An antibody against this site on the S26 family signal peptidase from Actinomycetota had two kinds of chemistry to satisfy. The strands presented phenylalanine, leucine and isoleucine side chains to be covered, while nearby lysines, arginines and backbone groups would need polar partners wherever they lost water. None of these antibodies was made or assayed, so all structures and binding effects are predictions.

Target sequence: MRRMHFKAVELRGDSMAPTYNEGDWLLFIGLPANVKSLLGKVILIQRASGAGSDFLQIKRAIRIDGANIWVEGDNKESSTDSRSWGAISSDEIIGKLLFRYRKGPRR

Starting Fv: VH: QVELVQSGAEVKKPGESLKISCKGSGYTYGPLVLGWVRQAPGKGLEWMGIIIIQIGAARYSPSFQGQVTISADKSISTAYLQWSSLKASDTAMYYCATLPYDPNGRNYWGQGTLVTVSS VL: DIALTQPASVSGSPGQSITISCTGTSSSDIDWDLLSWYQQHPGKAPKLMIYDVSNRPSGVSNRFSGSKSGNTASLTISGLQAEDEADYYCSSYDYNIKNYVFGGGTKLTVL

The predicted pose of the binder on its target:
């Protein structure tokens, strides 16, 4: 996977609630070529059928088996994830979360 | 051709304010994320915090939260480190640097700003 | 609290290989995939020698290599030369403080 610089994104939707909520601003870093420490980390993914930022999603890496990563949102009831798609390819991982740098407005 | 140029050395007294700068040029890849690094005389390096220049968002190491202000002026690609009331223990070399995650391992450091605080 | 522990000093003779360790502590949650090593000569700004565990920036000698195992990263310098005498720092992101940290530094003396 090609490593990118930092990526700042605004979270849309509830799939990571209450850990991260809609409107939060998150800073991701692109992955090194040899990534083995994603277990339990929040990652930025783009599914192979998607294109551009409209298909970017944020999930937690739950299990890792070679190049196959099982991902789930922290809000299980509001997340479409590996429970529907099966494991994702490591090629679909854009980066890993460093921190939230701005909380969104409360609702 | 990225270059980080810091403001010149400072000699100050306790209680005085100070704002030092780090101006970046030539950076073309994504958000510019800079860190401020402190090195007290004869001591090691300490990350003080980082700032995302284009956004102005800073994140402080716990030891420096509330002790300094990190800010930016994105229109001139400049980061700042400032104290409202200097202490003798603030005597140190201060560096600004990019973080080392660029695909080609490019990492840039300013030349350093020596701050001396004494009566 | 200390996030990364390094030996205070190491030494070797010209032509030898040496290894500097960098170990996480119970107070830190280090991102070992982002582990970097910096060299600093007296009076100079630090210079990046290794990034992402084992990658060398352009212009850094292949005498410098990096690795990791478990909660420890290592910098190895082969074929020691006098100019390798410097302070060496490991650095990475610490998830516990959500910021970057340095190790305490290691002074390398070339005898």
């Amino acid at each position: 996977m090609r490593r990118m610089h930092f990526k700042a994104v605004e979270l849309r939707g509830d799939s990571m609630a209450p850990t991260y909520n809609e409107g939060d601003w998150l800073l991701f870093i692109g992955l090194p070529a040899n990534v083995k420490s994603l277990l339990g980390k929040v990652i930025l993914i783009q599914r192979a059928s998607g294109a551009g930022s409209d298909f970017l999603q944020i999930k937690r890496a739950i299990r890792i088996d070679g190049a196959n990563i099982w991902v789930e949102g922290d809000n299980k009831e509001s997340s479409t994830d590996s429970r529907s798609w099966g494991a994702i390819s490591s090629d679909e991982i854009i980066g890993k979360l460093l921190f939230r740098y701005r909380k969104g407005p409360r609702r | 051709q990225v270059e980080l140029v810091q403001s010149g050395a400072e000699v100050k007294k306790p209680g005085e304010s100070l704002k030092i700068s780090c101006k970046g040029s030539g950076y073309t890849y994504g958000p510019l994320v800079l860190g401020w690094v402190r090195q007290a005389p004869g001591k090691g390096l300490e990350w003080m915090g980082i700032i995302i220049i284009q956004i102005g968002a800073a994140r402080y190491s716990p030891s420096f939260q509330g002790q300094v202000t990190i800010s930016a002026d994105k229109s001139i690609s400049t980061a700042y480190l400032q104290w409202s009331s200097l202490k003798a223990s603030d005597t140190a070399m201060y560096y600004c640097a990019t973080l080392p995650y660029d695909p080609n391992g490019r990492n840039y450091w300013g030349q350093g700003t020596l701050v001396t605080v004494s009566s | 609290d200390i996030a990364l522990t390094q030996p205070a000093s190491v030494s070797g003779s010209p032509g030898q290989s040496i290894t500097i360790s960098c170990t996480g502590t119970s107070s830190s949650d280090i991102d070992w995939d982002l582990l970097s090593w910096y060299q600093q000569h007296p009076g100079k700004a630090p210079k990046l020698m290794i990034y992402d565990v084992s990658n060398r920036p352009s212009g850094v000698s292949n005498r410098f290599s990096g690795s990791k195992s478990g909660n420890t990263a290592s910098l190895t310098i082969s074929g020691l030369q006098a100019e390798d005498e410097a302070d060496y720092y490991c650095s990475s992101y610490d998830y516990n403080i959500k910021n970057y940290v340095f190790g305490g530094g290691t002074k390398l003396t070339v005898l």

Numbering runs sequentially along each chain, not by an antibody scheme. Each mutant was built on and compared with the reference, meaning the best design up to that point.

## Mutant 1: heavy 101, light 52

Heavy Y101->F in CDR-H3 with light D52->E in CDR-L2 scored below the starting reference. The tyrosine had rested against target M4, H5 and I29, whereas the phenylalanine left M4 and added F6 and L98. The light glutamate only grazed target P32, where the aspartate had packed. The pose also shifted, and neither replacement could be blamed alone.

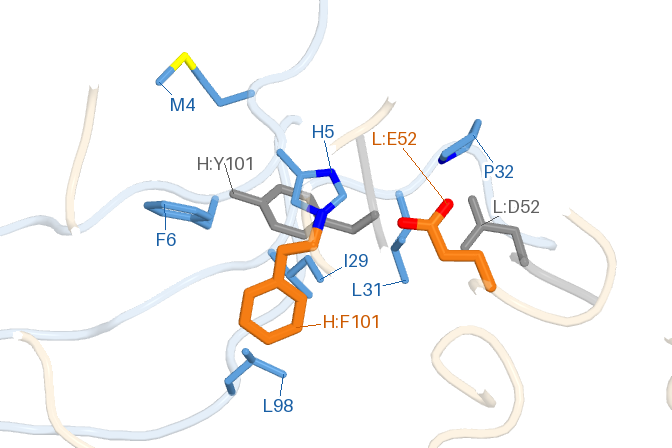
Heavy Y101->F and light D52->E, with old side chains in gray, new ones in orange, and target residues including H5, F6, I29 and P32 in blue. Only one of the repeated predictions is pictured each time, with dashes for its possible hydrogen bonds; some don't hold up in repeat predictions, and the text doesn't count them.

## Mutant 2: heavy 33 and 55

Predicted affinity decreased sharply with heavy V33->T in CDR-H1 and I55->V in CDR-H2. The original residues had covered target F6 and Y101 respectively. A hydroxyl beside a phenyl ring and a shortened aliphatic group could both have been costly, but the mutant could not be placed reliably enough to tell.

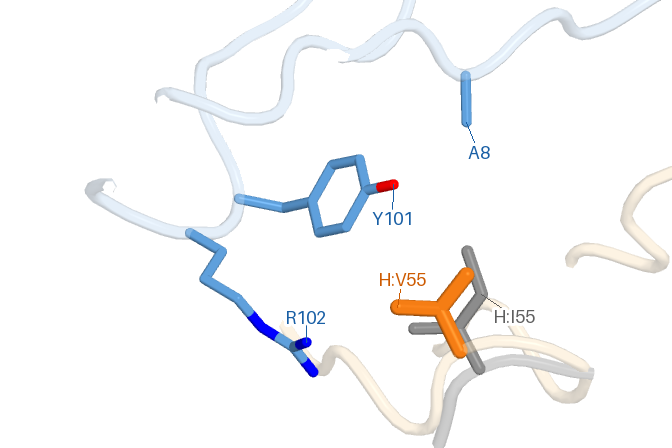
Heavy I55->V near target A8, Y101 and R102.

## Mutant 3: heavy 101

Heavy Y101->R was expected to enhance affinity, and this mutant became the reference. The arginine still lay against target H5 and I29, and added hydrogen bonds to the backbone of G30 and L31. Its own backbone also bonded to target H5. Arginine probably suited this spot because its stem could cover nonpolar surface while its tip reached backbone carbonyls.

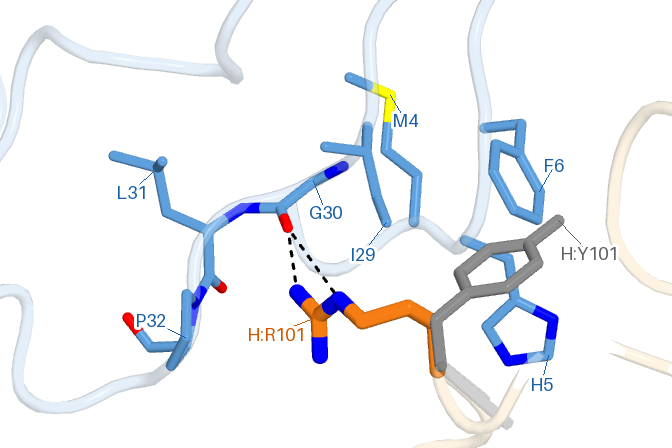
Heavy Y101->R among target H5, I29, G30 and L31.

## Mutant 4: light 29 and 31

Light D29->S and D31->E, both in CDR-L1, scored far below the reference. Serine gave up the salt bridge to target K41, while glutamate preserved the one to K96. The missing charge pair was a plausible cause, although the longer glutamate and lost packing elsewhere on target H5 and K96 may have contributed.

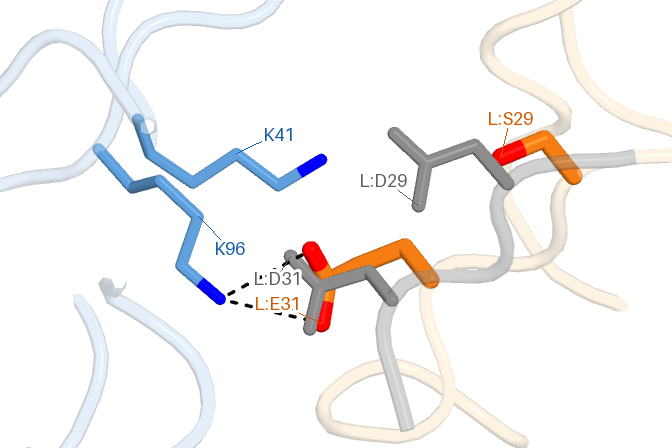
Light D29->S and D31->E with target K41 and K96.

## Mutant 5: heavy 55 and 99

With heavy I55->A in CDR-H2 and L99->I in CDR-H3, predicted affinity increased, and both were carried forward. The positions kept their respective partners, target Y101 and F6, while heavy I52 gained contact with target F99 and light L34 lost K96. These modest changes did not clearly explain the gain.

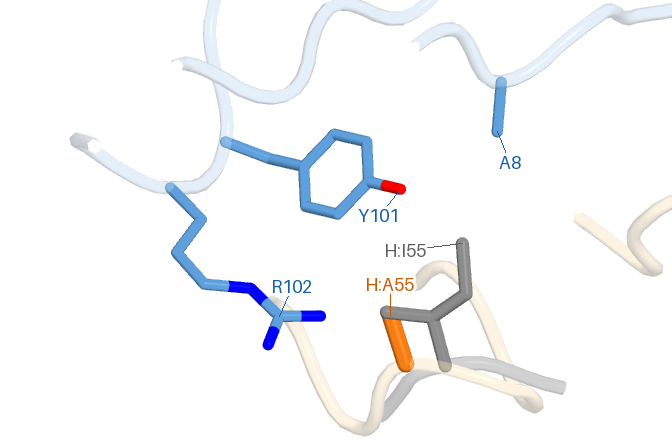
Heavy I55->A beside target A8, Y101 and R102.

## Mutant 6: heavy 100 and 101

The CDR-H3 mutant carrying heavy P100->F and R101->Y was expected to be a much weaker binder. Phenylalanine reached target F6, I29 and L98, where proline had had no stable partner. However, the arginine's hydrogen bond to target G30 disappeared, and tyrosine found no lasting contact. Removing proline may also have loosened the loop.

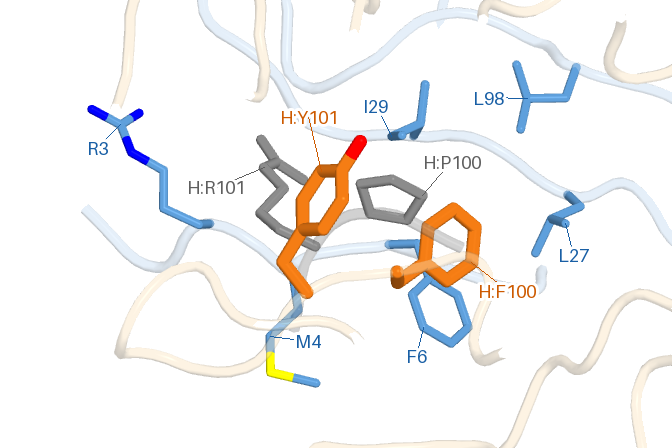
Heavy P100->F and R101->Y near target F6, I29 and L98, with the old binder superimposed on the new pose.

## Mutant 7: heavy 57, light 93

Heavy A57->F in CDR-H2 plus light Y93->N in CDR-L3 was expected to reduce affinity greatly. The phenylalanine kept alanine's contact with target Y101 and added R102. The asparagine retained tyrosine's hydrogen bond to the target L98 backbone and touched F99. The contacts offered little explanation, though excess bulk at one position or a missing ring at the other was possible.

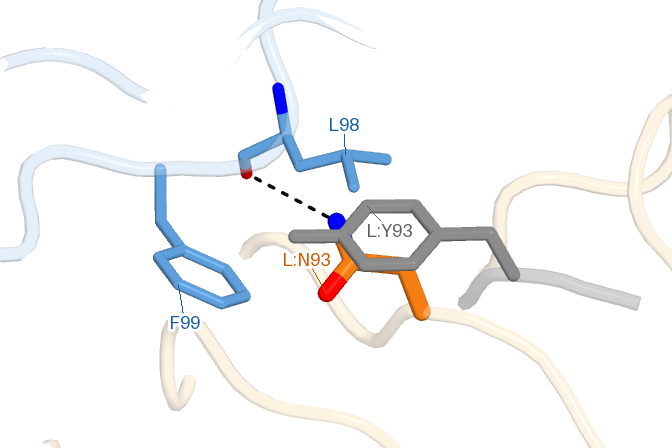
Light Y93->N next to target L98 and F99.

## Mutant 8: heavy 52 and 99

Combining heavy I52->V in CDR-H2 with I99->F decreased predicted affinity. Heavy I52 had spanned target L27, F99 and Y101, and valine, one carbon smaller, no longer reached F99. The new phenylalanine stayed on target F6. Thinner hydrophobic coverage was a reasonable explanation, but the larger ring may also have fitted less well.

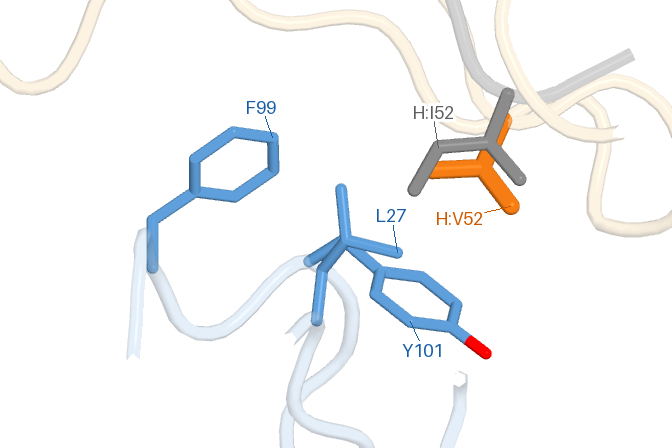
Heavy I52->V with target L27, F99 and Y101.

## Mutant 9: heavy 52 and 101

Heavy I52->V paired with R101->K scored below the reference. Here valine merely brushed target L27. Lysine lay along target M4, F6 and I29 but lacked arginine's bond to the G30 backbone. Both replacements were conservative, yet each removed an interaction that may have mattered.

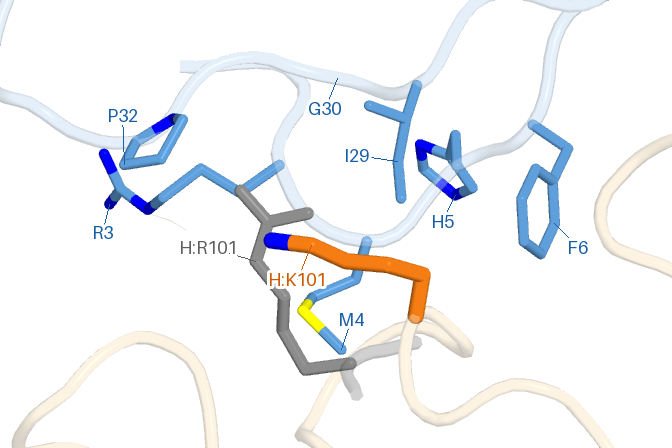
Heavy R101->K among target M4, F6, I29 and G30.

## Mutant 10: heavy 54 and 100

Heavy Q54->N in CDR-H2 and P100->F brought a large decrease in predicted affinity. Neither amide engaged the target consistently. The phenylalanine met target H5, F6 and I29, but the antibody moved, separating heavy V33 from target F6 and heavy I52 from target L27 and F99. Together with mutant 6, this suggested a structural role for the proline, although it was never replaced alone.

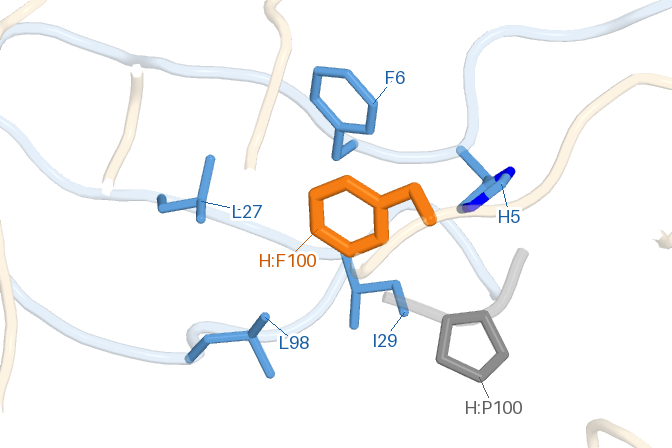
Heavy P100->F near target H5, F6 and I29, with the old binder overlaid on the new pose.

## Mutant 11: heavy 31, light 96

The mutant with heavy P31->I in CDR-H1 and light N96->S in CDR-L3 was expected to be a stronger binder and became the reference. Proline had only skimmed target F6 and A8, whereas isoleucine settled against both. Light 96 had no persistent partner before or after. Fuller nonpolar coverage was the likelier explanation, but the replacements were not separated.

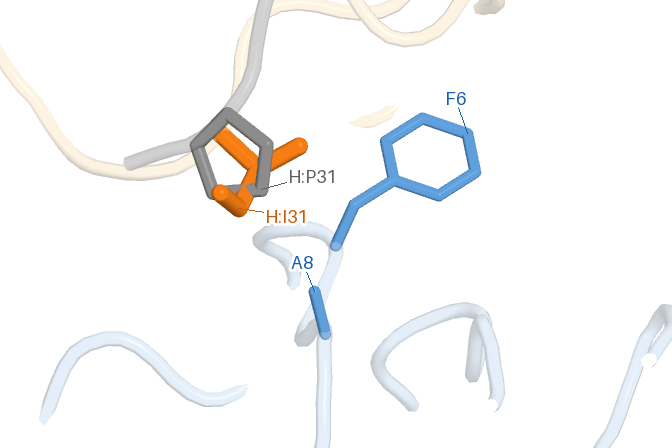
Heavy P31->I beside target F6 and A8.

## Mutant 12: light 93

On its own, light Y93->A scored far below the reference. Tyrosine had covered target L98 and F99 while hydrogen bonding to the L98 backbone, and alanine hardly reached L98. Light D33 also lost its hold on target K36 and S37, so the ring may have steadied neighboring contacts too.

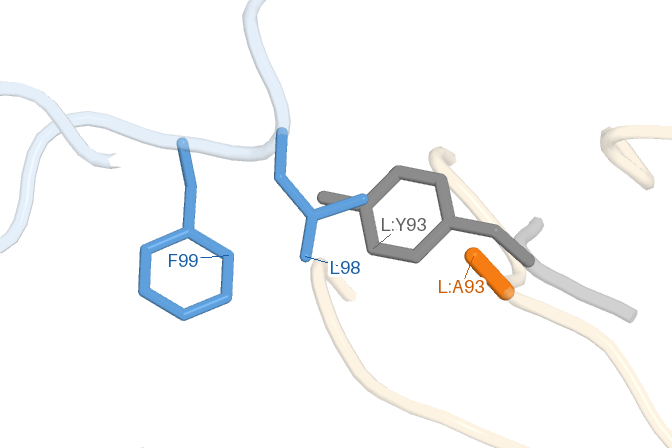
Light Y93->A with target L98 and F99.

## Mutant 13: heavy 101

Heavy R101->Y, this time alone, was expected to reduce affinity. Arginine had contacted target M4, F6 and I29 and bonded to the G30 backbone, but tyrosine touched only H5. A new salt bridge between heavy D102 and target R2 apparently did not compensate. The result agreed with mutant 3.

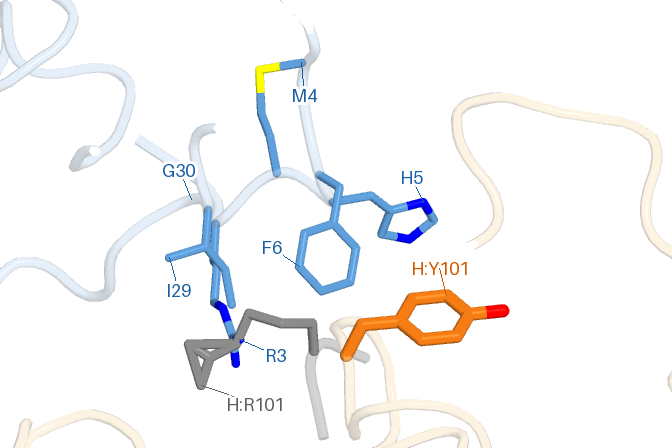
Heavy R101->Y amid target M4, H5, F6, I29 and G30.

## Mutant 14: light 51 and 93

Predicted affinity decreased steeply with light Y51->H in the framework and Y93->S. Histidine lost only a marginal contact with target M4. Serine lost target F99 and the L98 backbone bond, presumably because its hydroxyl sat on too short a side chain. The resemblance to mutant 12 pointed toward light 93, without excluding a framework effect.

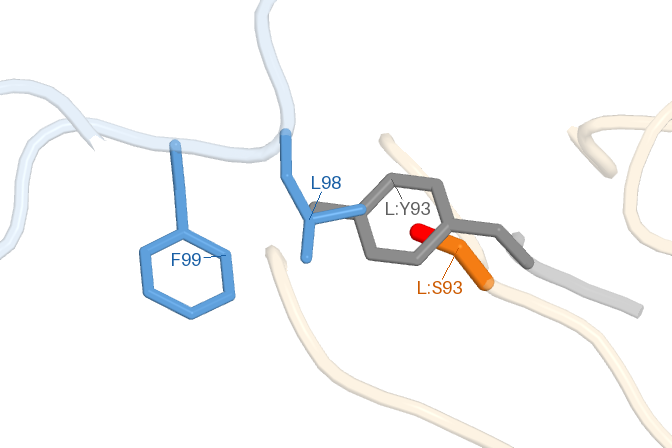
Light Y93->S near target L98 and F99.

## Mutant 15: heavy 59

Heavy R59->T in CDR-H2 scored below the reference. Both residues leaned on target F99, so the direct contacts did not explain the difference. Elsewhere, heavy I52 regained target F99, but contacts with target M4, L27 and K36 were lost, perhaps through a small rearrangement.

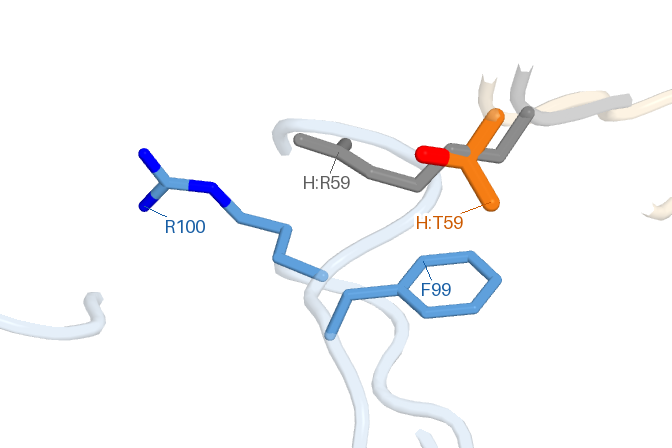
Heavy R59->T beside target F99 and R100.

## What the predictions favored

The best design was mutant 11, carrying heavy P31->I, I55->A, L99->I and Y101->R with light N96->S. It scored far above the start, and its interface was modelled with confidence.

Final Fv: VH: QVELVQSGAEVKKPGESLKISCKGSGYTYGILVLGWVRQAPGKGLEWMGIIIIQAGAARYSPSFQGQVTISADKSISTAYLQWSSLKASDTAMYYCATIPRDPNGRNYWGQGTLVTVSS VL: DIALTQPASVSGSPGQSITISCTGTSSSDIDWDLLSWYQQHPGKAPKLMIYDVSNRPSGVSNRFSGSKSGNTASLTISGLQAEDEADYYCSSYDYSIKNYVFGGGTKLTVL

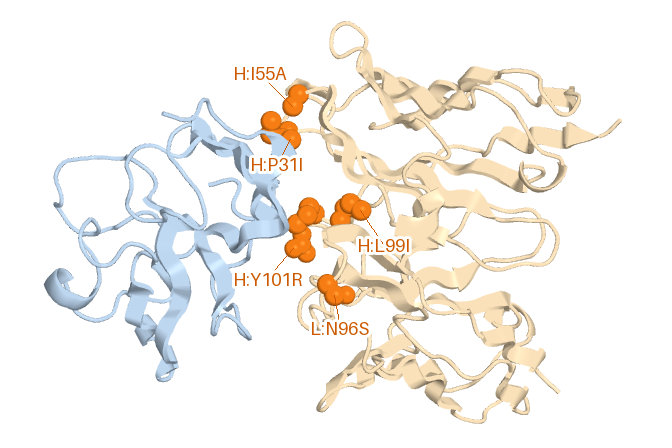
The final complex, with the target in pale blue, the binder in pale orange, and side chains that differ from the start as orange spheres.

The predictions favored aliphatic side chains over the target's hydrophobic strands: heavy I31, V33 and I99 around target F6, and heavy I50 and I52 across target L27, F99 and Y101. Alanines at heavy 55 and 57 sufficed beside target Y101.

The clearest preferences came from single replacements. Heavy R101 and light Y93 each combined nonpolar packing with a hydrogen bond to the target backbone, at G30 and L98 respectively, and arginine was preferred to threonine at heavy 59. Less directly, the results favored keeping the light CDR-L1 aspartates near target K41 and K96.

The predictions argued most firmly against a small residue at light 93. On the weaker evidence of paired replacements, they also disfavored shortening heavy I52 or putting phenylalanine at heavy 57, 99 or 100, even where the ring added contacts.